The target is the cold shock-like protein CspA from Burkholderiales.

Target sequence: MGIGIVKWFNDAKGFGFIEPEEGGEDVFAHFSAIQMDGFRTLKQGSKVTFDLVQGPKGKLAQNIQLLEPRPPRAERSPRPPSASEPGTAAYAE

Starting binder sequence: SNGYRQLYRELSPAGEKEFKKYVKGMSAKEVKDYAADQLAKAKPYVERGHPKLKKLYNAAKKDPTKKAVVDFYIEFGDVQAQESFDEMDRRANQ

Predicted complex (target, then binder):
Amino acid sequence: MGIGIVKWFNDAKGFGFIEPEEGGEDVFAHFSAIQMDGFRTLKQGSKVTFDLVQGPKGKLAQNIQLLEPRPPRAERSPRPPSASEPGTAAYAE
Amino acid sequence: SNGYRQLYRELSPAGEKEFKKYVKGMSAKEVKDYAADQLAKAKPYVERGHPKLKKLYNAAKKDPTKKAVVDFYIEFGDVQAQESFDEMDRRANQ
Repeated sequence: MGIGIVKWFNDAKGFGFIEPEEGGEDVFAHFSAIQMDGFRTLKQGSKVTFDLVQGPKGKLAQNIQLLEPRPPRAERSPRPPSASEPGTAAYAE
Repeated sequence: SNGYRQLYRELSPAGEKEFKKYVKGMSAKEVKDYAADQLAKAKPYVERGHPKLKKLYNAAKKDPTKKAVVDFYIEFGDVQAQESFDEMDRRANQ
């Protein structure tokens, strides 16, 4: 399991690169490897964890998850329960 | 390098398809806000002399329709990837 910072990620192409914190070559990140609901994307500068896989075309990140720093505020979570569930329509089916 | 260019070529259509679906689901306000953020990020690349990106950047800036924003951001991704691959090649040539 590796830790890195998103160097860049382009939503329209569905890929970017992660810069490992321990150094070394940048690691290719495809949206299909991101573990999240909805539109899978990474923000430049985000810290992530990932599994490094050496493929024939280069180093790839799999099982990519956001690693958020501990929030500085101790109040209620700034991330309320999702008001809209993934896959729930706002009105009639 | 060359392996990443092949991955880029093979995987770009899937990403573009998902992105088009994502933008299709946005309101006009969401598209406008999204475009403003991404245009700011693309400005240094436009200034480095990418004529196709500049054309699409200006179109999306003037009228941020869903189509204009999609076309712009696809080209922006192509430019980002090209510059990254060129940098990797430059390093490998040492």

All structures and binding outcomes here come from computation, and none has been measured.

## Candidate 1: L7Q/A14S

In the starting binder, our first baseline, Leu7 lies against the target's Phe28, Lys57 and Leu60, and Ala14 against its Phe31. With both made polar, predicted binding is essentially unchanged, so the baseline stays. Gln7 gives up only Leu60, and Ser14 still meets Phe31. Neither site seems to need a strictly nonpolar residue.

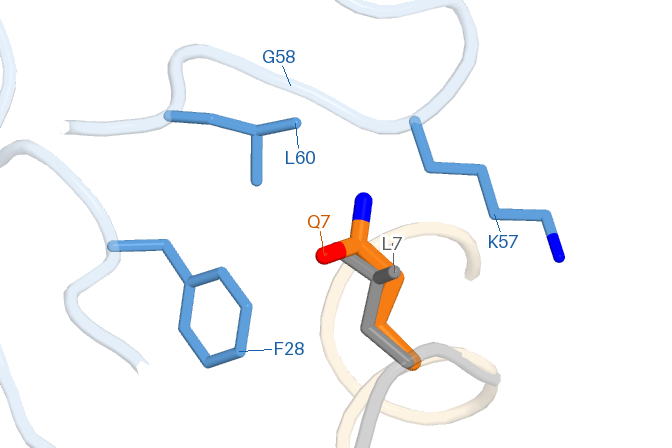
L7Q beside target Phe28, Lys57, Gly58 and Leu60, with the old side chain gray, the new one orange and the target's residues blue. Dashes in these pictures mark polar contacts in a single prediction; the text goes by what most predictions agree on, which may be fewer bonds.

## Candidate 2: E16K/S84Y

Binder Glu16 forms a salt bridge with target Lys13 and a backbone hydrogen bond with Ala12, while binder Ser84 hydrogen-bonds to target Trp8. The candidate scores level with the baseline and is set aside. Lys16 keeps the backbone bond but brings a positive charge near Lys13. Tyr84 reaches target Lys7, Trp8, Phe17 and Asp26, so a gain may be offsetting a loss.

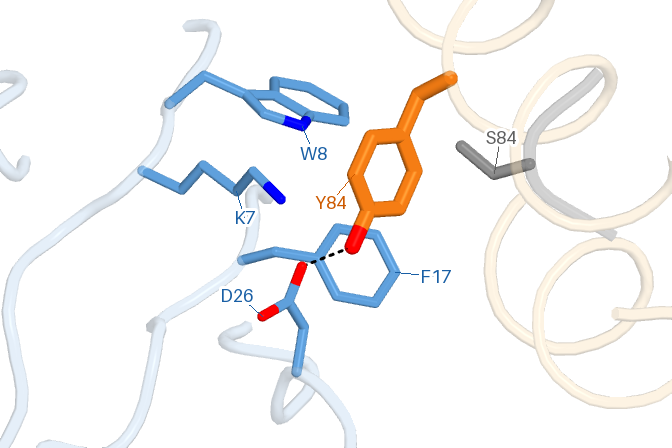
S84Y with target Lys7, Trp8, Phe17 and Asp26.

## Candidate 3: F19Y/A81V

The binder's Phe19 rests on target Asp11, Ala12 and Phe39, and its Ala81 on target Phe15. Computed binding holds steady, as does the baseline. Both new residues keep the same partners, suggesting room for these small additions but little to gain from them.

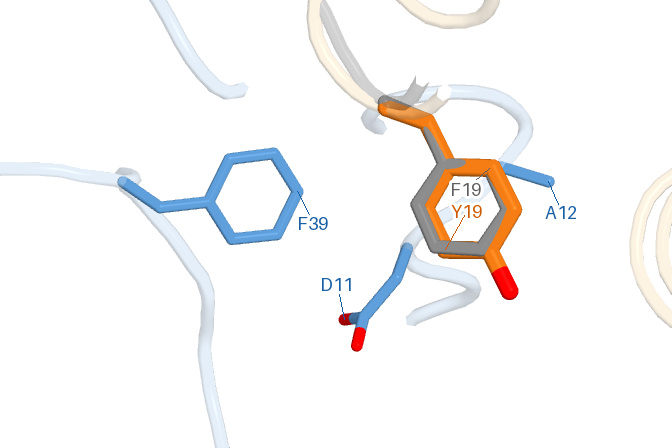
F19Y near target Asp11, Ala12 and Phe39.

## Candidate 4: E16N/F85M

These mutations remove the binder charge that pairs with target Lys13 and the binder ring that touches target Phe17. Predicted binding is about the same, and neither is kept. Asn16 retains only the backbone bond to target Ala12, and Met85 finds no lasting partner. In this baseline, the salt bridge and ring contact both appear dispensable.

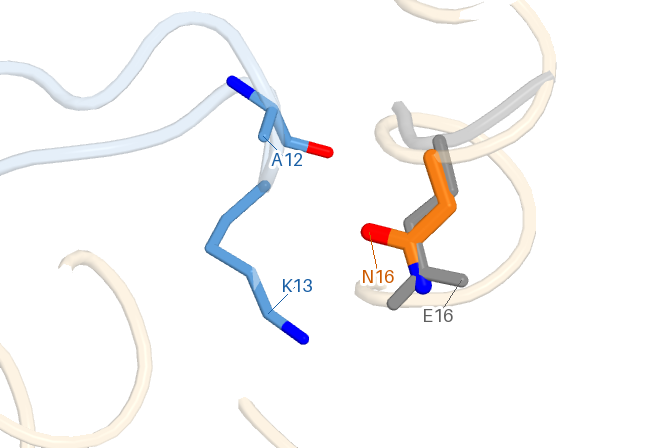
E16N alongside target Ala12 and Lys13.

## Candidate 5: E10Y/F85I

Binder Glu10 makes a salt bridge with target Lys57, and Phe85 covers part of target Phe17. The candidate scores much like the baseline, which stands. Tyr10 has no stable contact, and Ile85 only grazes Phe17. Binder Gln6 now hydrogen-bonds to Lys57, perhaps compensating for the missing charge pair.

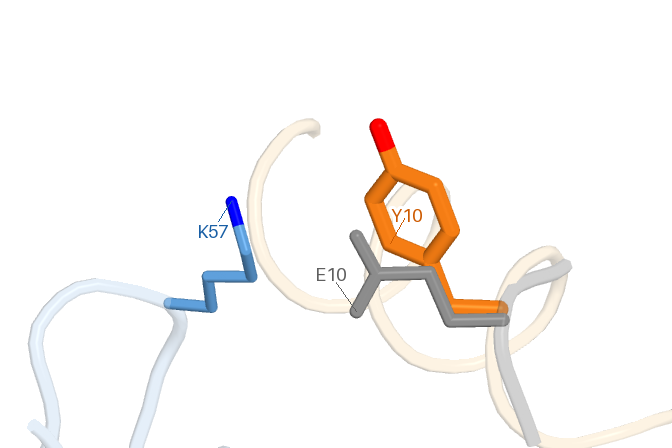
E10Y and target Lys57.

## Candidate 6: A14R/E16P

Here the binder trades Ala14, on target Phe31, and Glu16, bonded to target Ala12 and Lys13. Computed binding hardly moves, so we keep the baseline. Arg14 hydrogen-bonds to the target backbone at Asp11, Lys13 and Arg40 and lies against Gly14, Phe31 and Phe39. Proline has no amide hydrogen to donate, and Pro16 loses its hold on the target. The interface seems to be rearranged without net benefit.

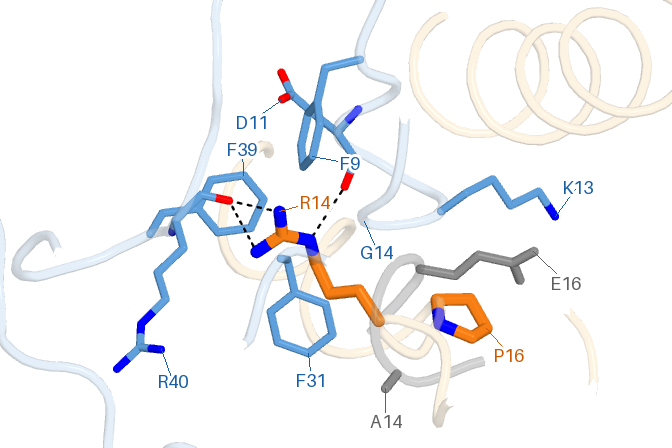
A14R/E16P, with the old binder overlaid on the new pose, among target residues including Asp11, Lys13, Phe31, Phe39 and Arg40.

## Candidate 7: L7F/A81K

Both positions grow: binder Leu7, which touches target Phe28, Lys57 and Leu60, and binder Ala81, which touches target Phe15. Predicted binding is reduced, and the pair is dropped. Phe7 loses Leu60, but so did Gln7 without evident cost. Lys81 still meets Phe15, and may be too long or too charged for a site that accepted valine. Either mutation could be responsible.

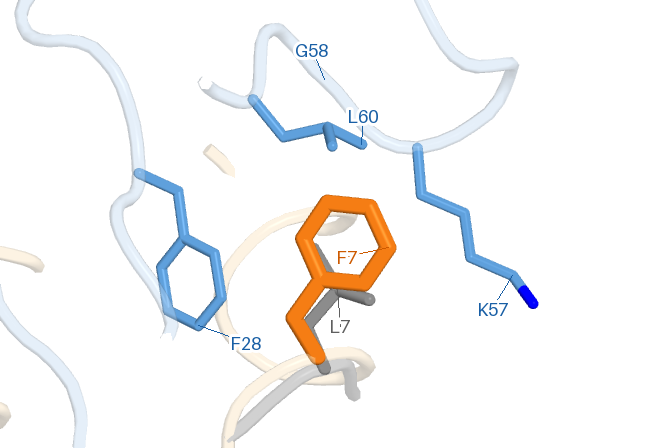
L7F with target Phe28, Lys57, Gly58 and Leu60.

## Candidate 8: S12L/F19L

Binder Ser12 only brushes target Lys13 and Phe15, while binder Phe19 contacts target Asp11, Ala12 and Phe39. With leucine at both, computed binding goes up sharply, and this becomes the baseline.

Leu12 settles against target Lys13, whose long hydrocarbon stem suits a nonpolar neighbor. Leu19 keeps Asp11 and Ala12 but releases Phe39. Elsewhere, binder Ile74 gains a backbone hydrogen bond with Lys13, and binder Lys41 and Ala81 reach target Gln44 and Trp8, respectively. The pair plausibly seats the target's Asp11–Lys13 loop better, though we cannot divide the credit.

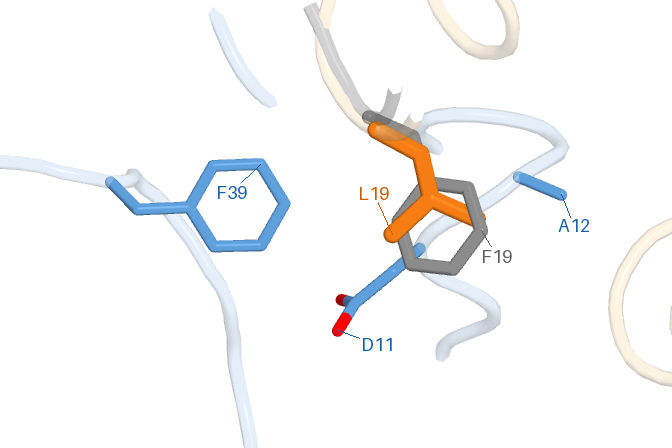
F19L beside target Asp11, Ala12 and Phe39.

## Candidate 9: L19F/Y22W

Binder Leu19, on target Asp11 and Ala12, returns to phenylalanine, and Tyr22, on target Phe39, becomes tryptophan. This scores far below the new baseline and is discarded. Both rings touch Phe39, but binder Lys41 loses target Gln44 and binder Ile74 loses target Ala12. The added bulk may disturb the fit around the loop, although the reversion is not tested alone.

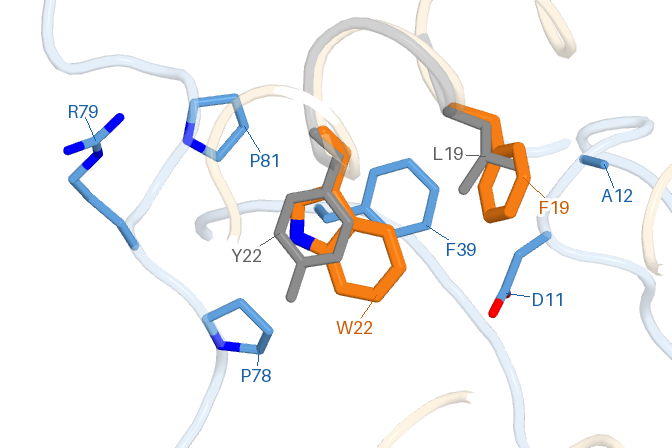
L19F/Y22W, with the old binder overlaid on the new pose, showing target Asp11, Ala12, Phe39, Pro78, Arg79 and Pro81.

## Candidate 10: Y73M/S84A

Binder Tyr73 touches target Asp11 and has a backbone hydrogen bond with Asn10. Binder Ser84 hydrogen-bonds to target Trp8 and now also touches Phe17. Computed binding goes down, leaving the baseline in place. Met73 preserves both interactions, whereas Ala84 loses the hydrogen bond and Phe17. The missing hydroxyl is a reasonable suspect, but the methionine may contribute too.

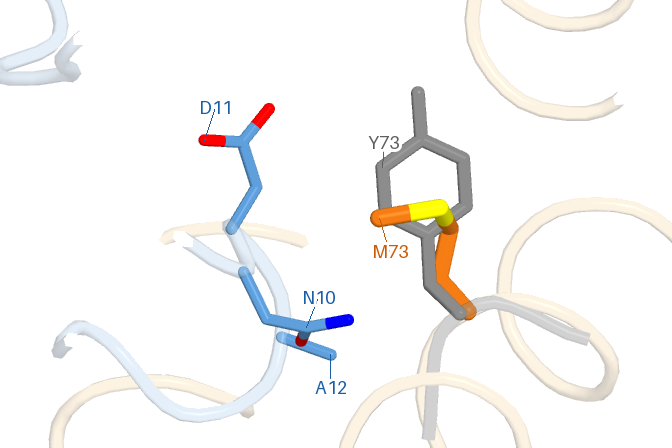
Y73M near target Asn10, Asp11 and Ala12.

## Candidate 11: E16K/R91K

Binder Glu16 still pairs with target Lys13, and binder Arg91 sits near the like charge of target Lys7. Predicted binding is greatly reduced, so neither mutation is carried forward. Lys16 keeps the backbone bond to target Ala12 without the salt bridge, and Lys91 makes no persistent contact. E16K was tolerated in candidate 2, so the bridge may matter more in this baseline, or the accompanying mutations may explain the difference.

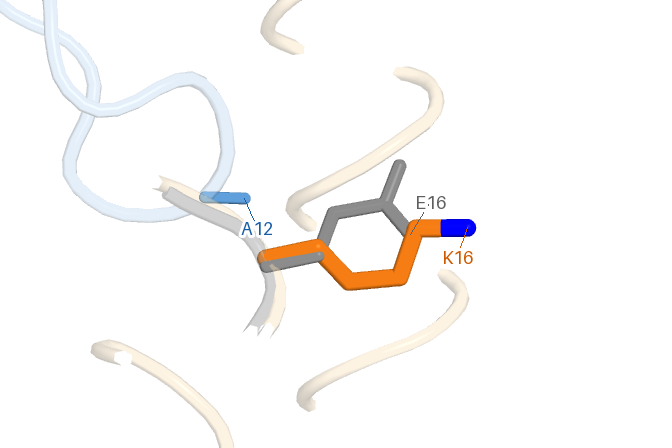
E16K by target Ala12, with the old binder overlaid on the new pose.

## Candidate 12: E16L/Y22D

The binder gives up Glu16, the partner of target Lys13, and Tyr22, the ring against target Phe39. The result scores well below the baseline and is not kept. Leu16 cannot form the salt bridge. Asp22 still touches Phe39 and hydrogen-bonds to target Ser77, but a carboxylate is generally a poor cover for an aromatic ring. Both losses could matter.

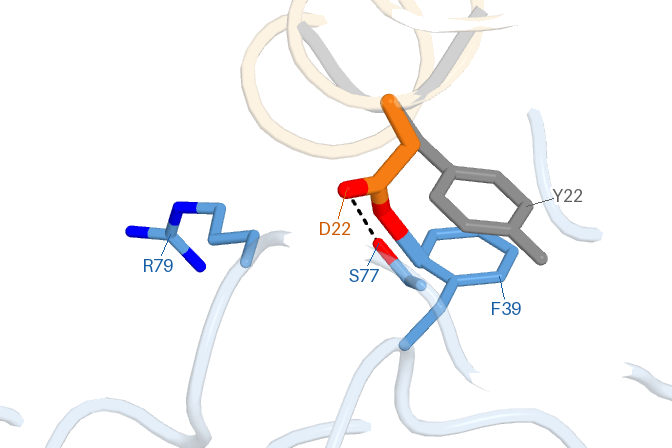
Y22D with target Phe39, Ser77 and Arg79, the old binder overlaid on the new pose.

## Candidate 13: Y73W/A81F

Larger rings replace binder Tyr73, beside target Asn10 and Asp11, and binder Ala81, against target Trp8 and Phe15. Computed binding goes down steeply, and the baseline remains. Trp73 adds target Ala12 and Phe81 adds target Phe17, but binder Ile74, Asp78 and Phe85 lose their packing on Ala12, Lys13 and Phe17, respectively. The new rings seem to take over their neighbors' contacts, possibly by crowding the binder's fourth helix.

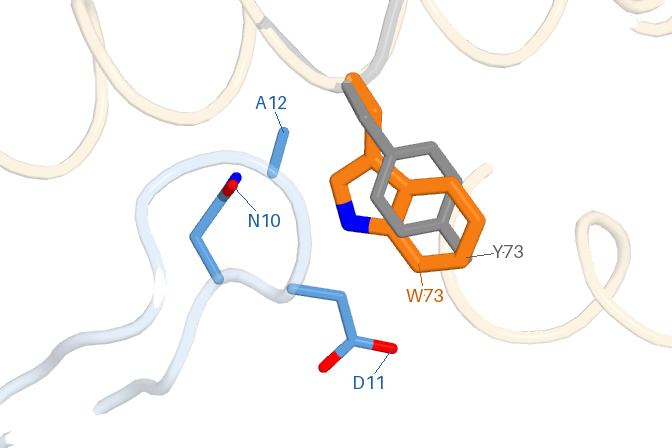
Y73W beside target Asn10, Asp11 and Ala12.

## Candidate 14: L11F/G77A

Binder Leu11 lies on target Phe28 and His30, and binder Gly77 is just within reach of target Trp8, Asn10 and Lys13. The candidate scores far below the baseline and is dropped. Its position on the target is too uncertain to read contacts from. Both mutations add volume, so a clash is conceivable, but the cause remains unknown.

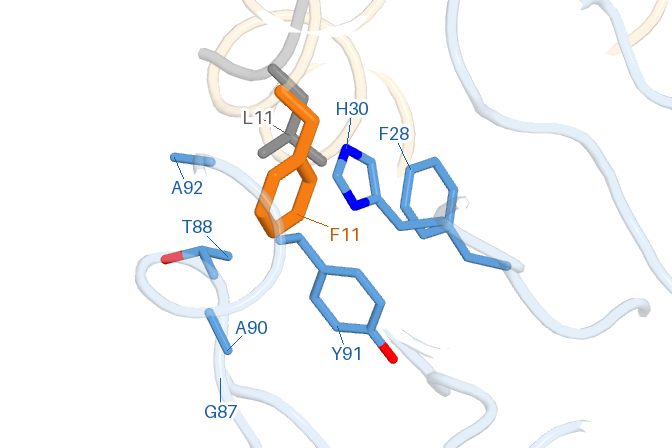
L11F, with the variant overlaid on the baseline's pose, showing target Phe28, His30 and residues from Gly87 to Ala92.

## Candidate 15: F76Q/A81M

Binder Phe76 makes only glancing contact with target Asn10, and Ala81 sits against target Trp8 and Phe15. Predicted binding is much reduced, and the baseline carries on. Gln76 remains marginal to the interface. Met81 swaps Trp8 for target Lys13, while binder Ile74 loses its backbone bond to that lysine and binder Asp78 its packing there. Crowding would fit the lysine and phenylalanine results at position 81, though losing Phe76 might also affect the binder's fold.

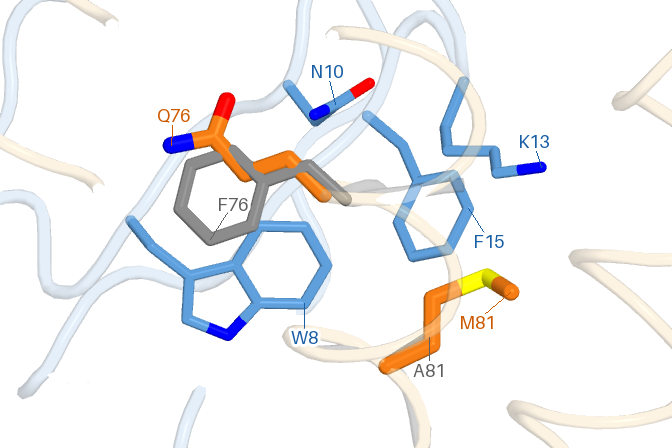
A81M/F76Q with target Trp8, Asn10, Lys13 and Phe15.

## Candidate 16: A40E/S84Q

Binder Ala40 has no regular target partner, while Ser84 hydrogen-bonds to target Trp8 and touches Phe17. Predicted binding is improved, and both mutations enter the baseline. Glu40 also makes no steady contact. Gln84 keeps its packing on Trp8 and Phe17 and hydrogen-bonds to target Lys7, Trp8 and Asp26, although binder Tyr4 loses its bond to the Asp26 backbone. Glutamine's reach, and its ability to both donate and accept hydrogen bonds, offer a likely explanation, but an indirect effect of Glu40 is not excluded.

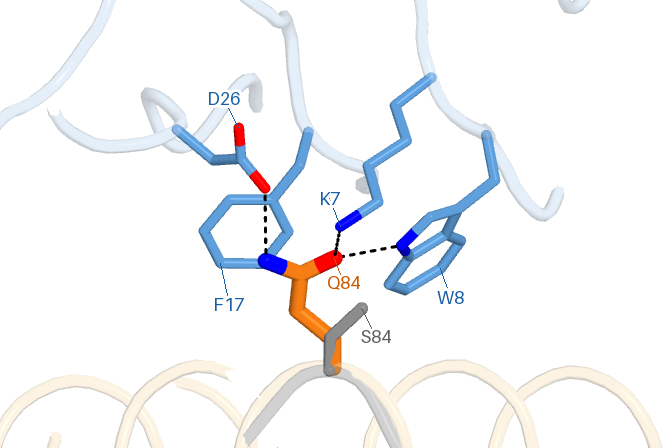
S84Q among target Lys7, Trp8, Phe17 and Asp26, with the old binder overlaid on the new pose.

## The final design

The best design carries S12L/F19L/A40E/S84Q. It scores far above the starting binder, and its interface is predicted with confidence.

Final binder sequence: SNGYRQLYRELLPAGEKELKKYVKGMSAKEVKDYAADQLEKAKPYVERGHPKLKKLYNAAKKDPTKKAVVDFYIEFGDVQAQEQFDEMDRRANQ

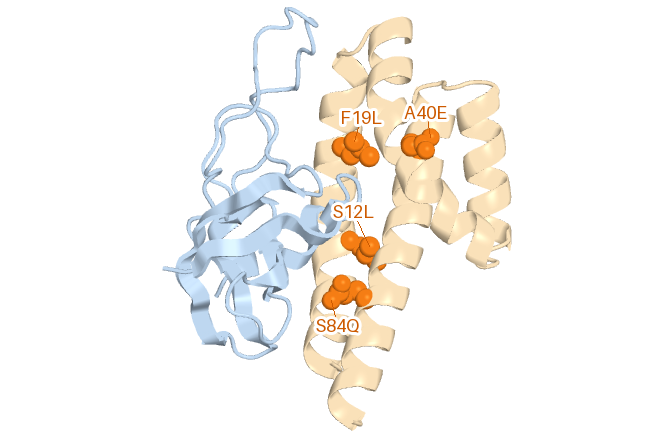
The whole final complex, with the target pale blue, the binder pale orange and side chains that differ from the start as orange spheres.

## What the target wants

The predictions favor covering CspA's aromatic face with the binder's first and fourth helices. Binder Tyr4, Leu7, Tyr8 and Leu11 lie across target Phe15, Phe17, Phe28 and His30, while binder Ala81, Gln84, Phe85 and Met88 meet Trp8, Phe15 and Phe17. Binder positions 7, 10, 14 and 85 accepted some substitutions in the starting design, and Tyr4 and Tyr8 were never varied.

Around the target's Asp11–Lys13 loop, the predictions favor leucines at binder positions 12 and 19, with acidic Glu16 and Asp78 paired to Lys13. They also favor retaining binder Tyr22 on target Phe39 and Tyr73 by Asp11, a small residue at 81, and a long polar glutamine at 84 that reaches target Lys7, Trp8 and Asp26.

Changes to avoid are long or bulky side chains at binder position 81, larger rings at 19, 22 or 73, added volume at 11 and 77 together, and loss of Glu16 once the two leucines are present. Every mutation was tried as half of a pair, so these preferences for single positions remain inferences.